# Binder recognition of a thioesterase domain-containing protein

The target is a thioesterase domain-containing protein.

Target sequence: MRHFYSCPLRWSDMDAFGHVNNAVFVRYLEEARIDFMRRLAPGDGSPAFSGGSVVARHEIDYVRQLVHRHAPVTVELWVTKISAASMTVAYEVKDEDTLYLRASTVVVPFDFAEERPRRLTAEEKAILKKYLDGQEEPDGRERSGDQESFEEGTVAV

Starting binder sequence: GELRLGDYEVTATLPSGRILRRRPSMLESEDLAVFVVPPADAARFADVDVDADAGELIVIVHRDRLWIIDDDGRQASYPATLRRLQ

Predicted starting complex, target first:
Amino acid sequence: MRHFYSCPLRWSDMDAFGHVNNAVFVRYLEEARIDFMRRLAPGDGSPAFSGGSVVARHEIDYVRQLVHRHAPVTVELWVTKISAASMTVAYEVKDEDTLYLRASTVVVPFDFAEERPRRLTAEEKAILKKYLDGQEEPDGRERSGDQESFEEGTVAV
Amino acid sequence: GELRLGDYEVTATLPSGRILRRRPSMLESEDLAVFVVPPADAARFADVDVDADAGELIVIVHRDRLWIIDDDGRQASYPATLRRLQ
Repeated sequence: MRHFYSCPLRWSDMDAFGHVNNAVFVRYLEEARIDFMRRLAPGDGSPAFSGGSVVARHEIDYVRQLVHRHAPVTVELWVTKISAASMTVAYEVKDEDTLYLRASTVVVPFDFAEERPRRLTAEEKAILKKYLDGQEEPDGRERSGDQESFEEGTVAV
Repeated sequence: GELRLGDYEVTATLPSGRILRRRPSMLESEDLAVFVVPPADAARFADVDVDADAGELIVIVHRDRLWIIDDDGRQASYPATLRRLQ
């Protein structure tokens, strides 16, 4: 599956050239990731990742400039890797006609109260597996394996 | 103020006595930094109790400690310094 986040644009997100600042896209990815992570919440009503997490790496490909408009963009989000103590999330920022950005993020659960990393739980892994490689509905069908490769973007400072 | 990657350096002494000295690839705060060790460099961590052959290693530096984590979730921790170079 893919997770879909409707991302509003703010007029103040524009840089001096009238396009969404490259750094602002990272905030859109963060909002989409936080929205996705609510699905990892334990069944006892506790918030997902309440102990915290850290980002180990972003890889971003800036495909097309985004100009402010009233209508939101969509952030599509899925999982590309599940390790014992980390996950990799992939994104596409797009609308019906245009891809603006592709990205990936490596996330590590980190318990700030205990000041140490923690492992993903079996429940977290089971949920993340539903989103692995953006695969279709889990009804027993296998993917064709013709998924397009993703190129990493330029790291901008 | 604004955090800048180029202003910070991680230093740690590994079990073999080797000095790890690295610039972080991510800086979450003045006391929290992260870098990823690609498989090509993981052999340099053979003296650490993680599986360097399992894939990338993730290194988290929080305050005065460094954590090294492998793909299997094995962890090792050592004293470390995250220092502003200015």

All structures and effects described here come from computation, not from experiment.

## The central strands and their flanking loops

The first mutant of the starting binder combines Ser25Gly, Ile60Gly and Trp67Tyr. Ser25 grazes target Ala56, Ile60 rests on target Val54, Val108 and Phe110, and Trp67 covers target Arg116 and Pro117 while hydrogen-bonding to the Glu115 backbone. The combination is computed to be highly unfavorable, so the starting design remains the parent, meaning the best design so far. No reliable complex emerges, perhaps because much nonpolar surface is removed and the glycines loosen their strands.

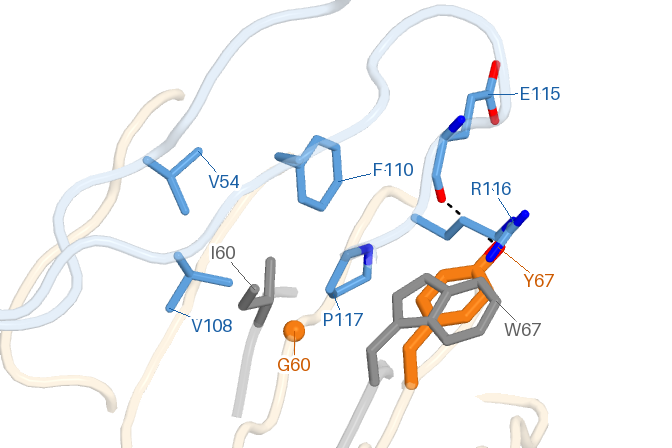
Trp67Tyr and Ile60Gly near target Val54, Val108, Phe110 and Glu115 to Pro117, with old side chains gray, new ones orange and target residues blue. These views use one predicted model apiece and draw its polar contacts as dashes; the text follows the consensus of the predictions, so the two can differ.

Gly6Arg and Thr81Lys alter positions with no lasting target contact, while Asp72Asn replaces a residue whose backbone hydrogen-bonds to target Arg119. Predicted binding is essentially unchanged, and the parent is kept. Arg6 and Lys81 of the binder stay uninvolved, and Asn72 only brushes target Ala84 and Arg119, suggesting that the hydrogen bond is dispensable.

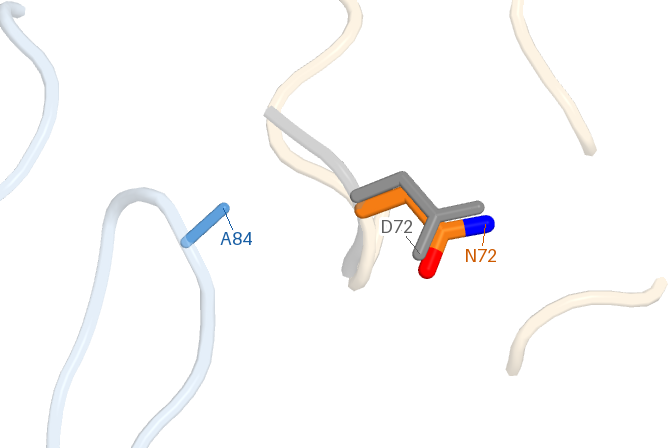
Asp72Asn beside target Ala84.

Val34Arg is paired with Asp71Lys. Val34 lies against target Val54 and Ala56, and Asp71 forms a salt bridge with target Lys81 and hydrogen bonds with Ser83 and the Ala84 backbone. This mutant is predicted to bind far more weakly and is discarded. Its placement on the target is uncertain. Either a charge on the nonpolar patch or a lysine facing target Lys81 could be responsible.

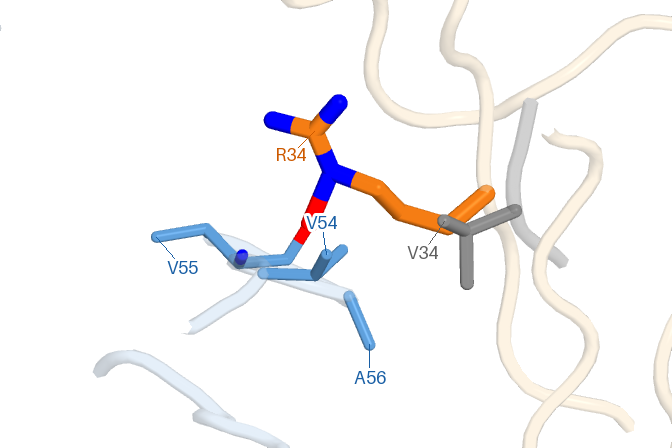
Val34Arg near target Val54, Val55 and Ala56.

The next mutant carries Val36Ile, His62Phe and Asp72Thr. In the parent, Val36 touches target Ala56, His62 meets Phe110 and Glu115, and Asp72 has its backbone bond to Arg119. Together the mutations are predicted to boost binding, and this becomes the parent. Ile36 also reaches target Arg57, and Phe62 adds target Phe112. The wider nonpolar contact plausibly outweighs the hydrogen bonds lost at binder positions 28, 71 and 72.

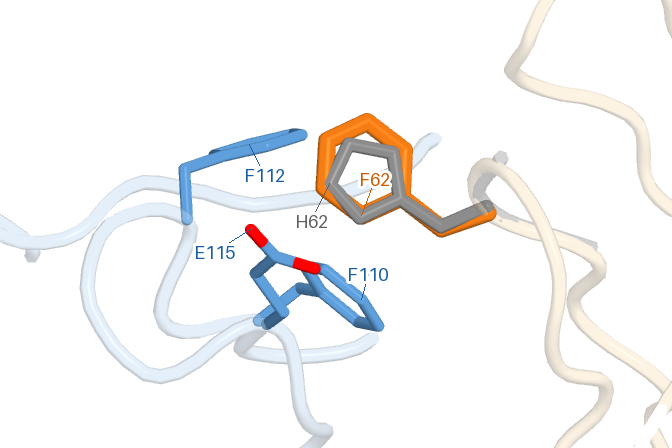
His62Phe among target Phe110, Phe112 and Glu115.

Glu28Phe, Val34Phe and Ile36Tyr place aromatic rings where Glu28 skims target Val55, Val34 touches Ala56, and Ile36 spans Ala56 and Arg57. The computed effect is strongly unfavorable, and none is retained. Phe34 gains target Val54 and Tyr36 hydrogen-bonds to Arg57, but Phe28 finds no stable partner and binder Met26, Leu32 and Asp71 all lose contacts. So much bulk at once may keep the sheet from seating properly.

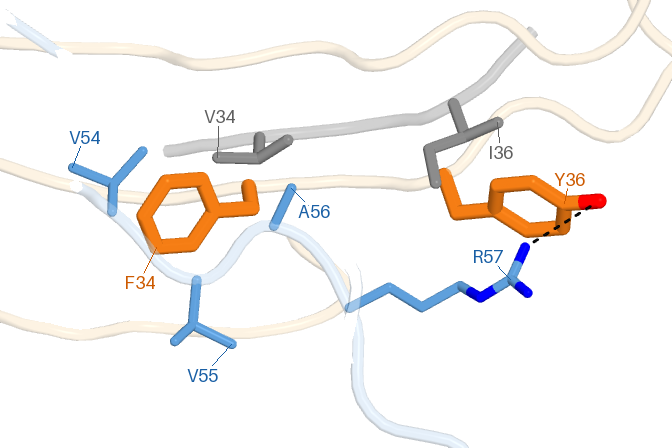
Val34Phe and Ile36Tyr opposite target Val54 to Arg57.

Leu32Phe and Asp71Gln change a leucine lying on target Val54 and Phe112 and the aspartate that engages target Lys81, Ser83 and Ala84. The pair is predicted to diminish binding, leaving the parent in place. Phe32 keeps the same neighbors, whereas Gln71 manages only a hydrogen bond to target Lys81. Loss of the charge pair and the adjoining loop contacts is a likely cost.

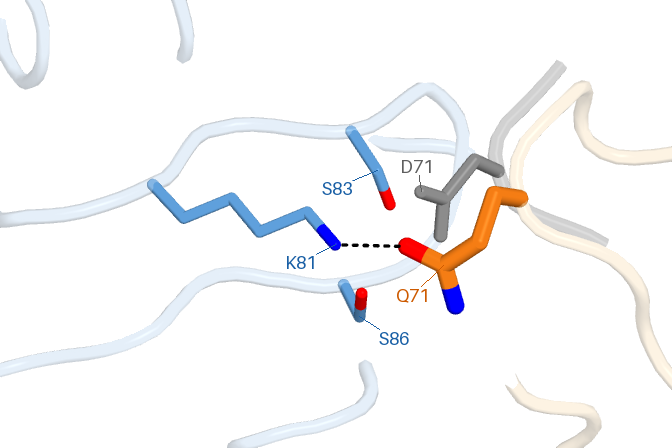
Asp71Gln near target Lys81, Ser83 and Ser86.

## The target's aromatic patch and arginine-rich segment

Glu28Lys, Phe62His and Gln75Tyr come next. Glu28 lightly contacts target Val55, Phe62 sits against Phe110, Phe112 and Glu115, and Gln75 grazes Arg116 and Pro117. The mutant is predicted to bind more weakly and is set aside. Lys28 hydrogen-bonds to the target's Val55 backbone, and Tyr75 to its backbone from Pro117 to Arg119. His62, however, lets go of target Phe112, a loss that the new polar bonds may fail to repay.

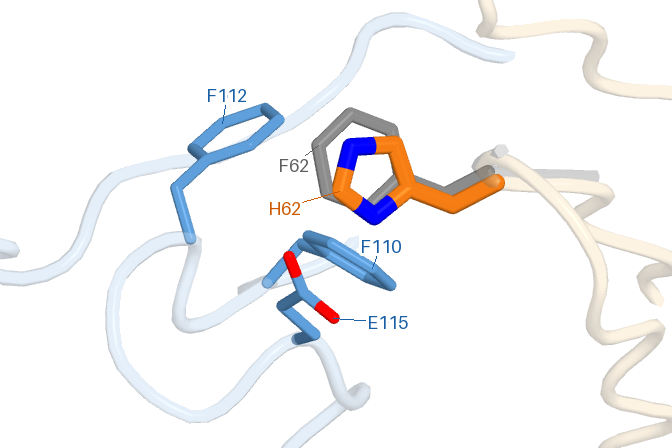
Phe62His beside target Phe110, Phe112 and Glu115.

Ile36Val, Arg63Lys and Gly73Glu affect the isoleucine on target Ala56 and Arg57, an arginine paired with target Glu115, and a glycine whose backbone bonds to target Arg119. This set is computed to be unfavorable, and the parent stands. Lys63 preserves its salt bridge and Glu73 adds one to target Arg119, but Val36 falls short of Arg57. The shorter side chain or the loss of glycine's backbone freedom could explain the decline.

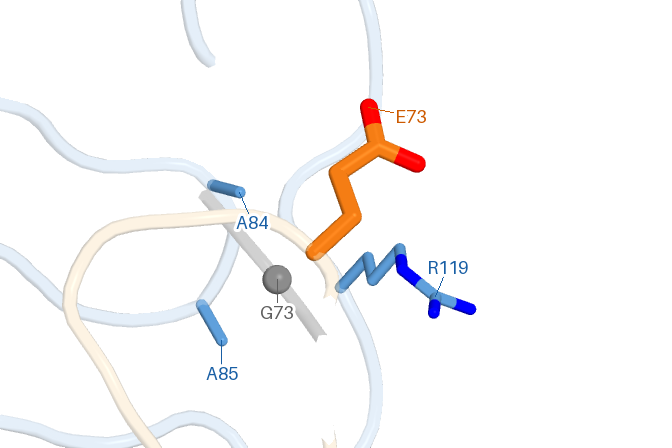
Gly73Glu near target Ala84, Ala85 and Arg119.

Ile36Met alone changes the residue covering target Ala56 and Arg57. It is predicted to boost binding and is carried forward. Met36 keeps both partners and extends to target Val106, while binder Met26 gains target Arg57 and Asp71 recovers its hydrogen bond to target Ser83. A long, flexible, unbranched side chain appears to fit this surface better than isoleucine.

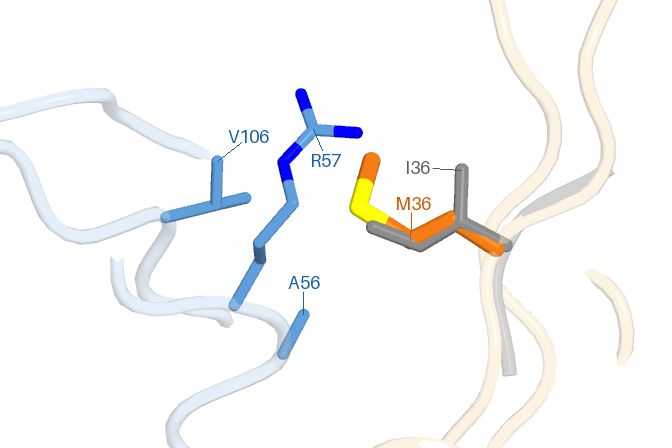
Ile36Met with target Ala56, Arg57 and Val106.

Arg63His and Gln75Met replace the arginine salt-bridged to target Glu115 and the glutamine at the edge of target Arg116 and Pro117. The resulting binder is predicted to bind more tightly and takes over as parent. His63 holds target Glu115 by a hydrogen bond, and Met75 settles on Pro117 and Arg118, although Met36 slips off target Val106. Nonpolar cover for the proline ring is a plausible benefit, but the two mutations cannot be credited separately.

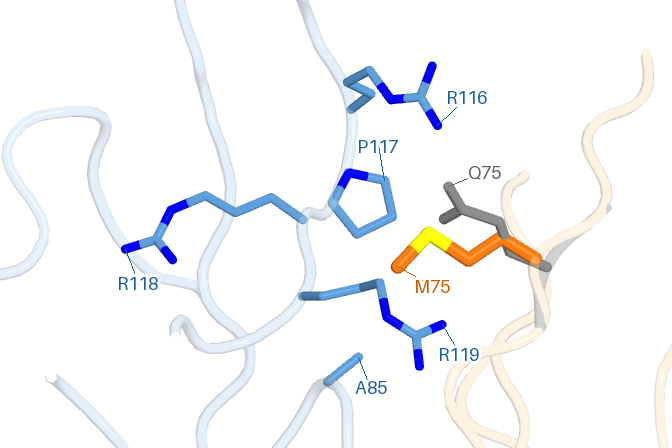
Gln75Met near target Ala85 and Arg116 to Arg119.

## The edges of the sheet and the binder's 71–73 loop

Thr11Val, Glu28Phe and Thr72Asn are made together. Thr11 has no regular target partner, Glu28 just reaches target Val55, and the Thr72 backbone bonds to target Arg119 in this parent. The change is computed to be favorable, and all three are adopted. Phe28 now lies against target Val55, while Asn72 is only loosely engaged and Val11 stays uninvolved. The ring may supply the gain when positions 34 and 36 are not also aromatic, even though binder Met26 and Leu32 lose target Ala56 and Val54, respectively.

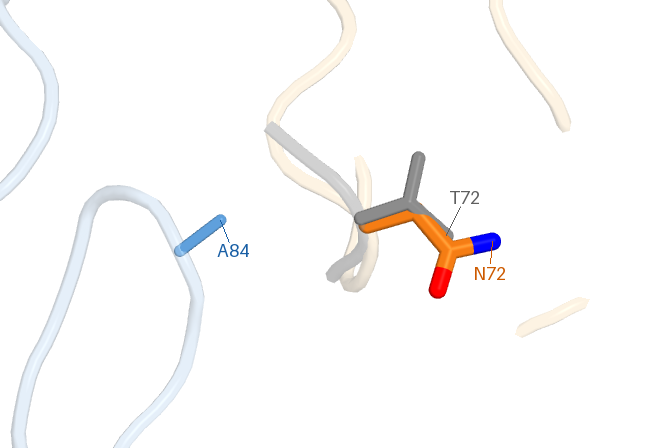
Thr72Asn beside target Ala84.

Trp67Asp and Asp71Gln alter the tryptophan spanning target Glu115 to Pro117 and the aspartate bound to target Lys81 and Ser83. Binding is predicted to diminish, so neither is kept. Asp67 touches only target Pro117, and Gln71 hydrogen-bonds to both former partners without a salt bridge. Extra contacts from binder Met26 and Ile60 apparently cannot replace the broad indole ring and the charge pair.

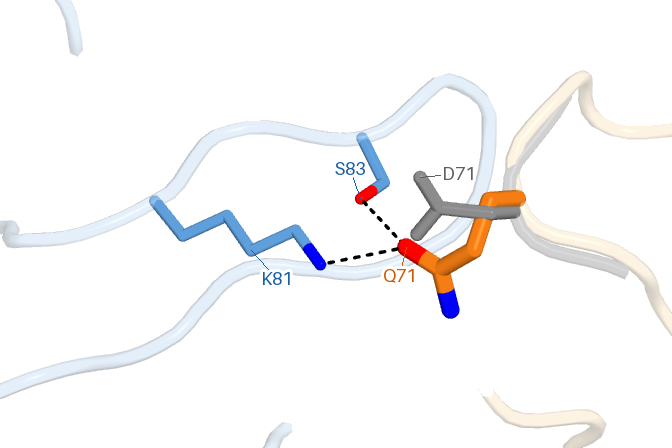
Asp71Gln with target Lys81 and Ser83.

Phe28Glu, Met36Val and Asn72Asp restore starting residues where Phe28 covers target Val55, Met36 covers Ala56 and Arg57, and Asn72 brushes Ala84 and Arg119. The mutant is predicted to bind more weakly, and the parent continues. Asp72 regains the backbone bond to target Arg119, but Glu28 and Val36 hardly reach their partners. Nonpolar coverage seems to matter more than that bond.

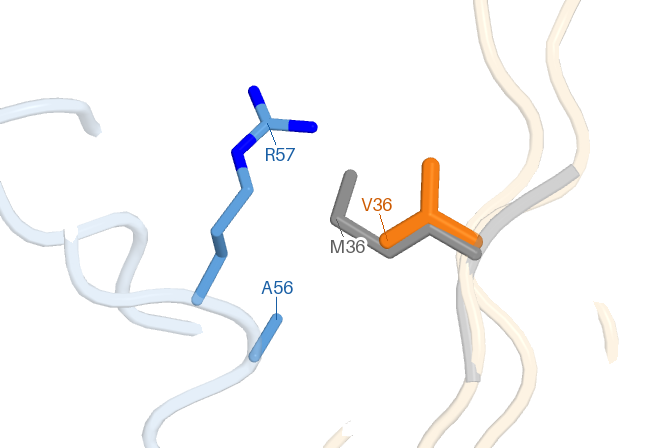
Met36Val opposite target Ala56 and Arg57.

Phe28Tyr adds a hydroxyl to the ring on target Val55, and Gly73Ala adds a methyl to the residue backbone-bonded to target Arg119. The pair is computed to be very unfavorable and is dropped. Tyr28 gains target Val157 and a hydrogen bond to the Val55 backbone, and Ala73 keeps its bond while meeting target Ala84 and Ala85. These contacts do not explain the result, though crowding or backbone strain at position 73 might.

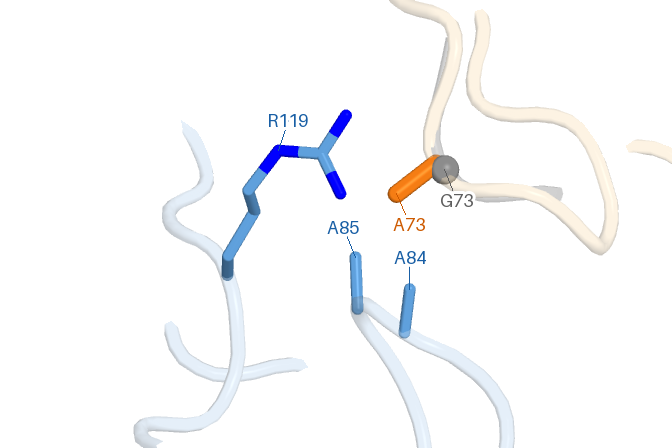
Gly73Ala near target Ala84, Ala85 and Arg119.

## Charged partners and the nonpolar center

Glu56Arg, Phe62His and His63Arg change the glutamate salt-bridged to target Arg57, the ring on target Phe110, Phe112 and Glu115, and the histidine bonded to Glu115. They are predicted to diminish binding sharply and are not retained. Arg63 restores a salt bridge to target Glu115, but His62 again loses Phe112, and Arg56 gives up its pairing and approaches target Lys81. Repulsion probably compounds the lost aromatic contact.

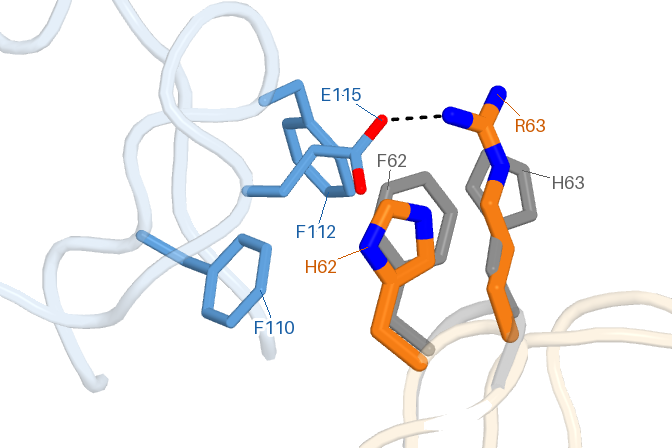
Phe62His and His63Arg beside target Phe110, Phe112 and Glu115.

Phe28Leu, Leu32Gln and Ile58Tyr replace residues resting on target Val55, Phe112 and Val108, respectively. The mutant is predicted to bind much more weakly, so the parent stays. Leu28 merely skims target Val54, Gln32 disengages, and Tyr58 shifts to target Val106, while binder Met36 loses target Ala56. The nonpolar fit is seemingly disturbed in several places at once.

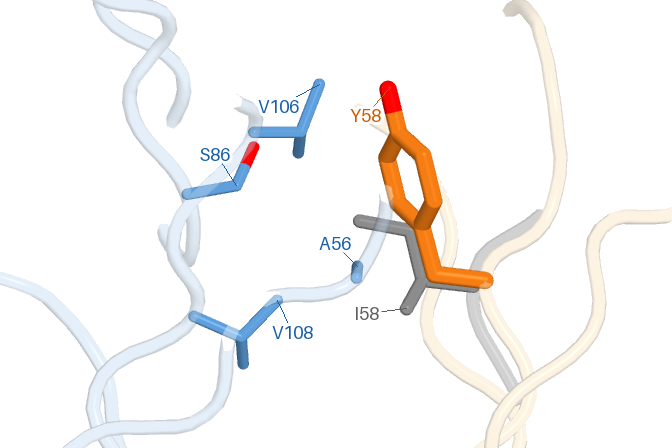
Ile58Tyr among target Ala56, Ser86, Val106 and Val108.

Gly73Lys is the sole change in the next mutant, at the glycine that bonds through its backbone to target Arg119. The mutation is computed to be strongly unfavorable, and glycine is kept. Lys73 preserves the bond and touches target Ala84, so lost contacts are not the cause. A positive charge near target Arg119 may hurt, but glutamate and alanine also appeared in mutants with weaker predicted binding, suggesting that the loop needs glycine's small size or flexibility.

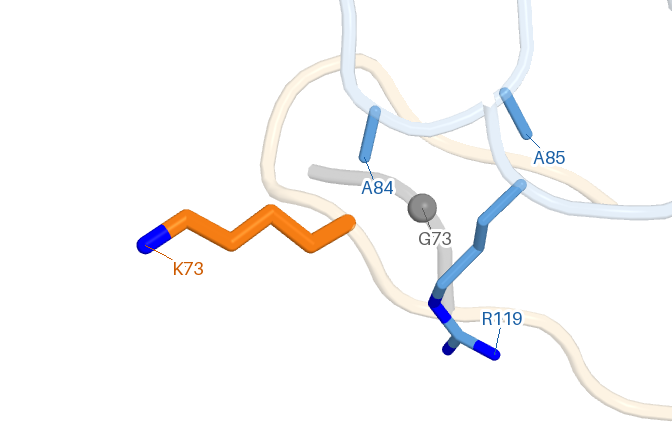
Gly73Lys near target Ala84, Ala85 and Arg119.

Glu56Arg, Ile69Gln and Met75Tyr alter the partner of target Arg57, an isoleucine on target Pro117, and the methionine on Pro117 and Arg118. A large drop in binding is predicted, and the parent is unchanged. Arg56 has no lasting partner, Gln69 brings a polar group against target Ala85 and Pro117, and Tyr75 loses target Arg118. Binder Asp71 and Gly73 also shed hydrogen bonds, so the damage probably extends from the broken salt bridge to the loop.

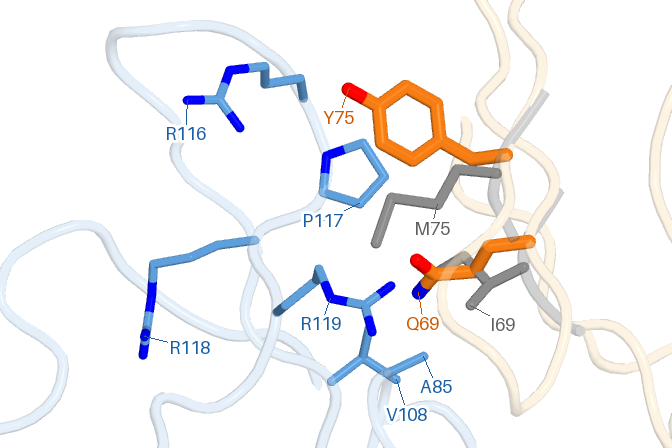
Met75Tyr and Ile69Gln near target Ala85, Val108 and Arg116 to Arg119.

## The whole interface

The best design carries Thr11Val, Glu28Phe, Val36Met, His62Phe, Arg63His, Asp72Asn and Gln75Met. It is predicted to bind far more tightly than the starting binder, with a confidently modelled interface.

Final binder sequence: GELRLGDYEVVATLPSGRILRRRPSMLFSEDLAVFMVPPADAARFADVDVDADAGELIVIVFHDRLWIIDDNGRMASYPATLRRLQ

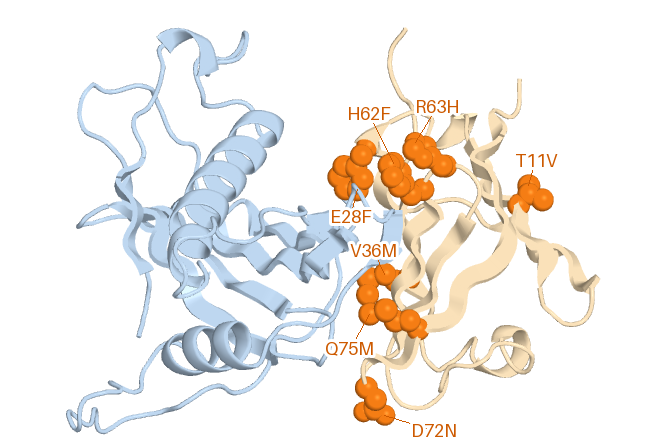
The final complex, with the target pale blue, the binder pale orange and side chains that differ from the start as orange spheres.

The predictions favor a broad nonpolar binder face. Leu32, Val34, Ile58 and Ile60 cover target Val54, Ala56, Val108, Phe110 and Phe112, with Phe28 on target Val55 and Phe62 against both target phenylalanines. Flexible Met36 suits target Ala56 and Arg57, while Trp67, Ile69 and Met75 surround target Pro117.

Around this face, they favor acidic binder residues at 56 and 71, opposite target Arg57 and Lys81, a hydrogen-bond donor at 63 for target Glu115, and glycine at 73 beside target Arg119. Position 72 appears more tolerant. Only Ile36Met and Gly73Lys were tested alone, so the other preferences are inferred from combinations.

The predictions argue against positive charges at 56 and 71, any side chain at 73, small or polar replacements in the nonpolar face, and simultaneous aromatic rings at 28, 34 and 36. Added hydrogen bonds or salt bridges do not by themselves ensure tighter predicted binding.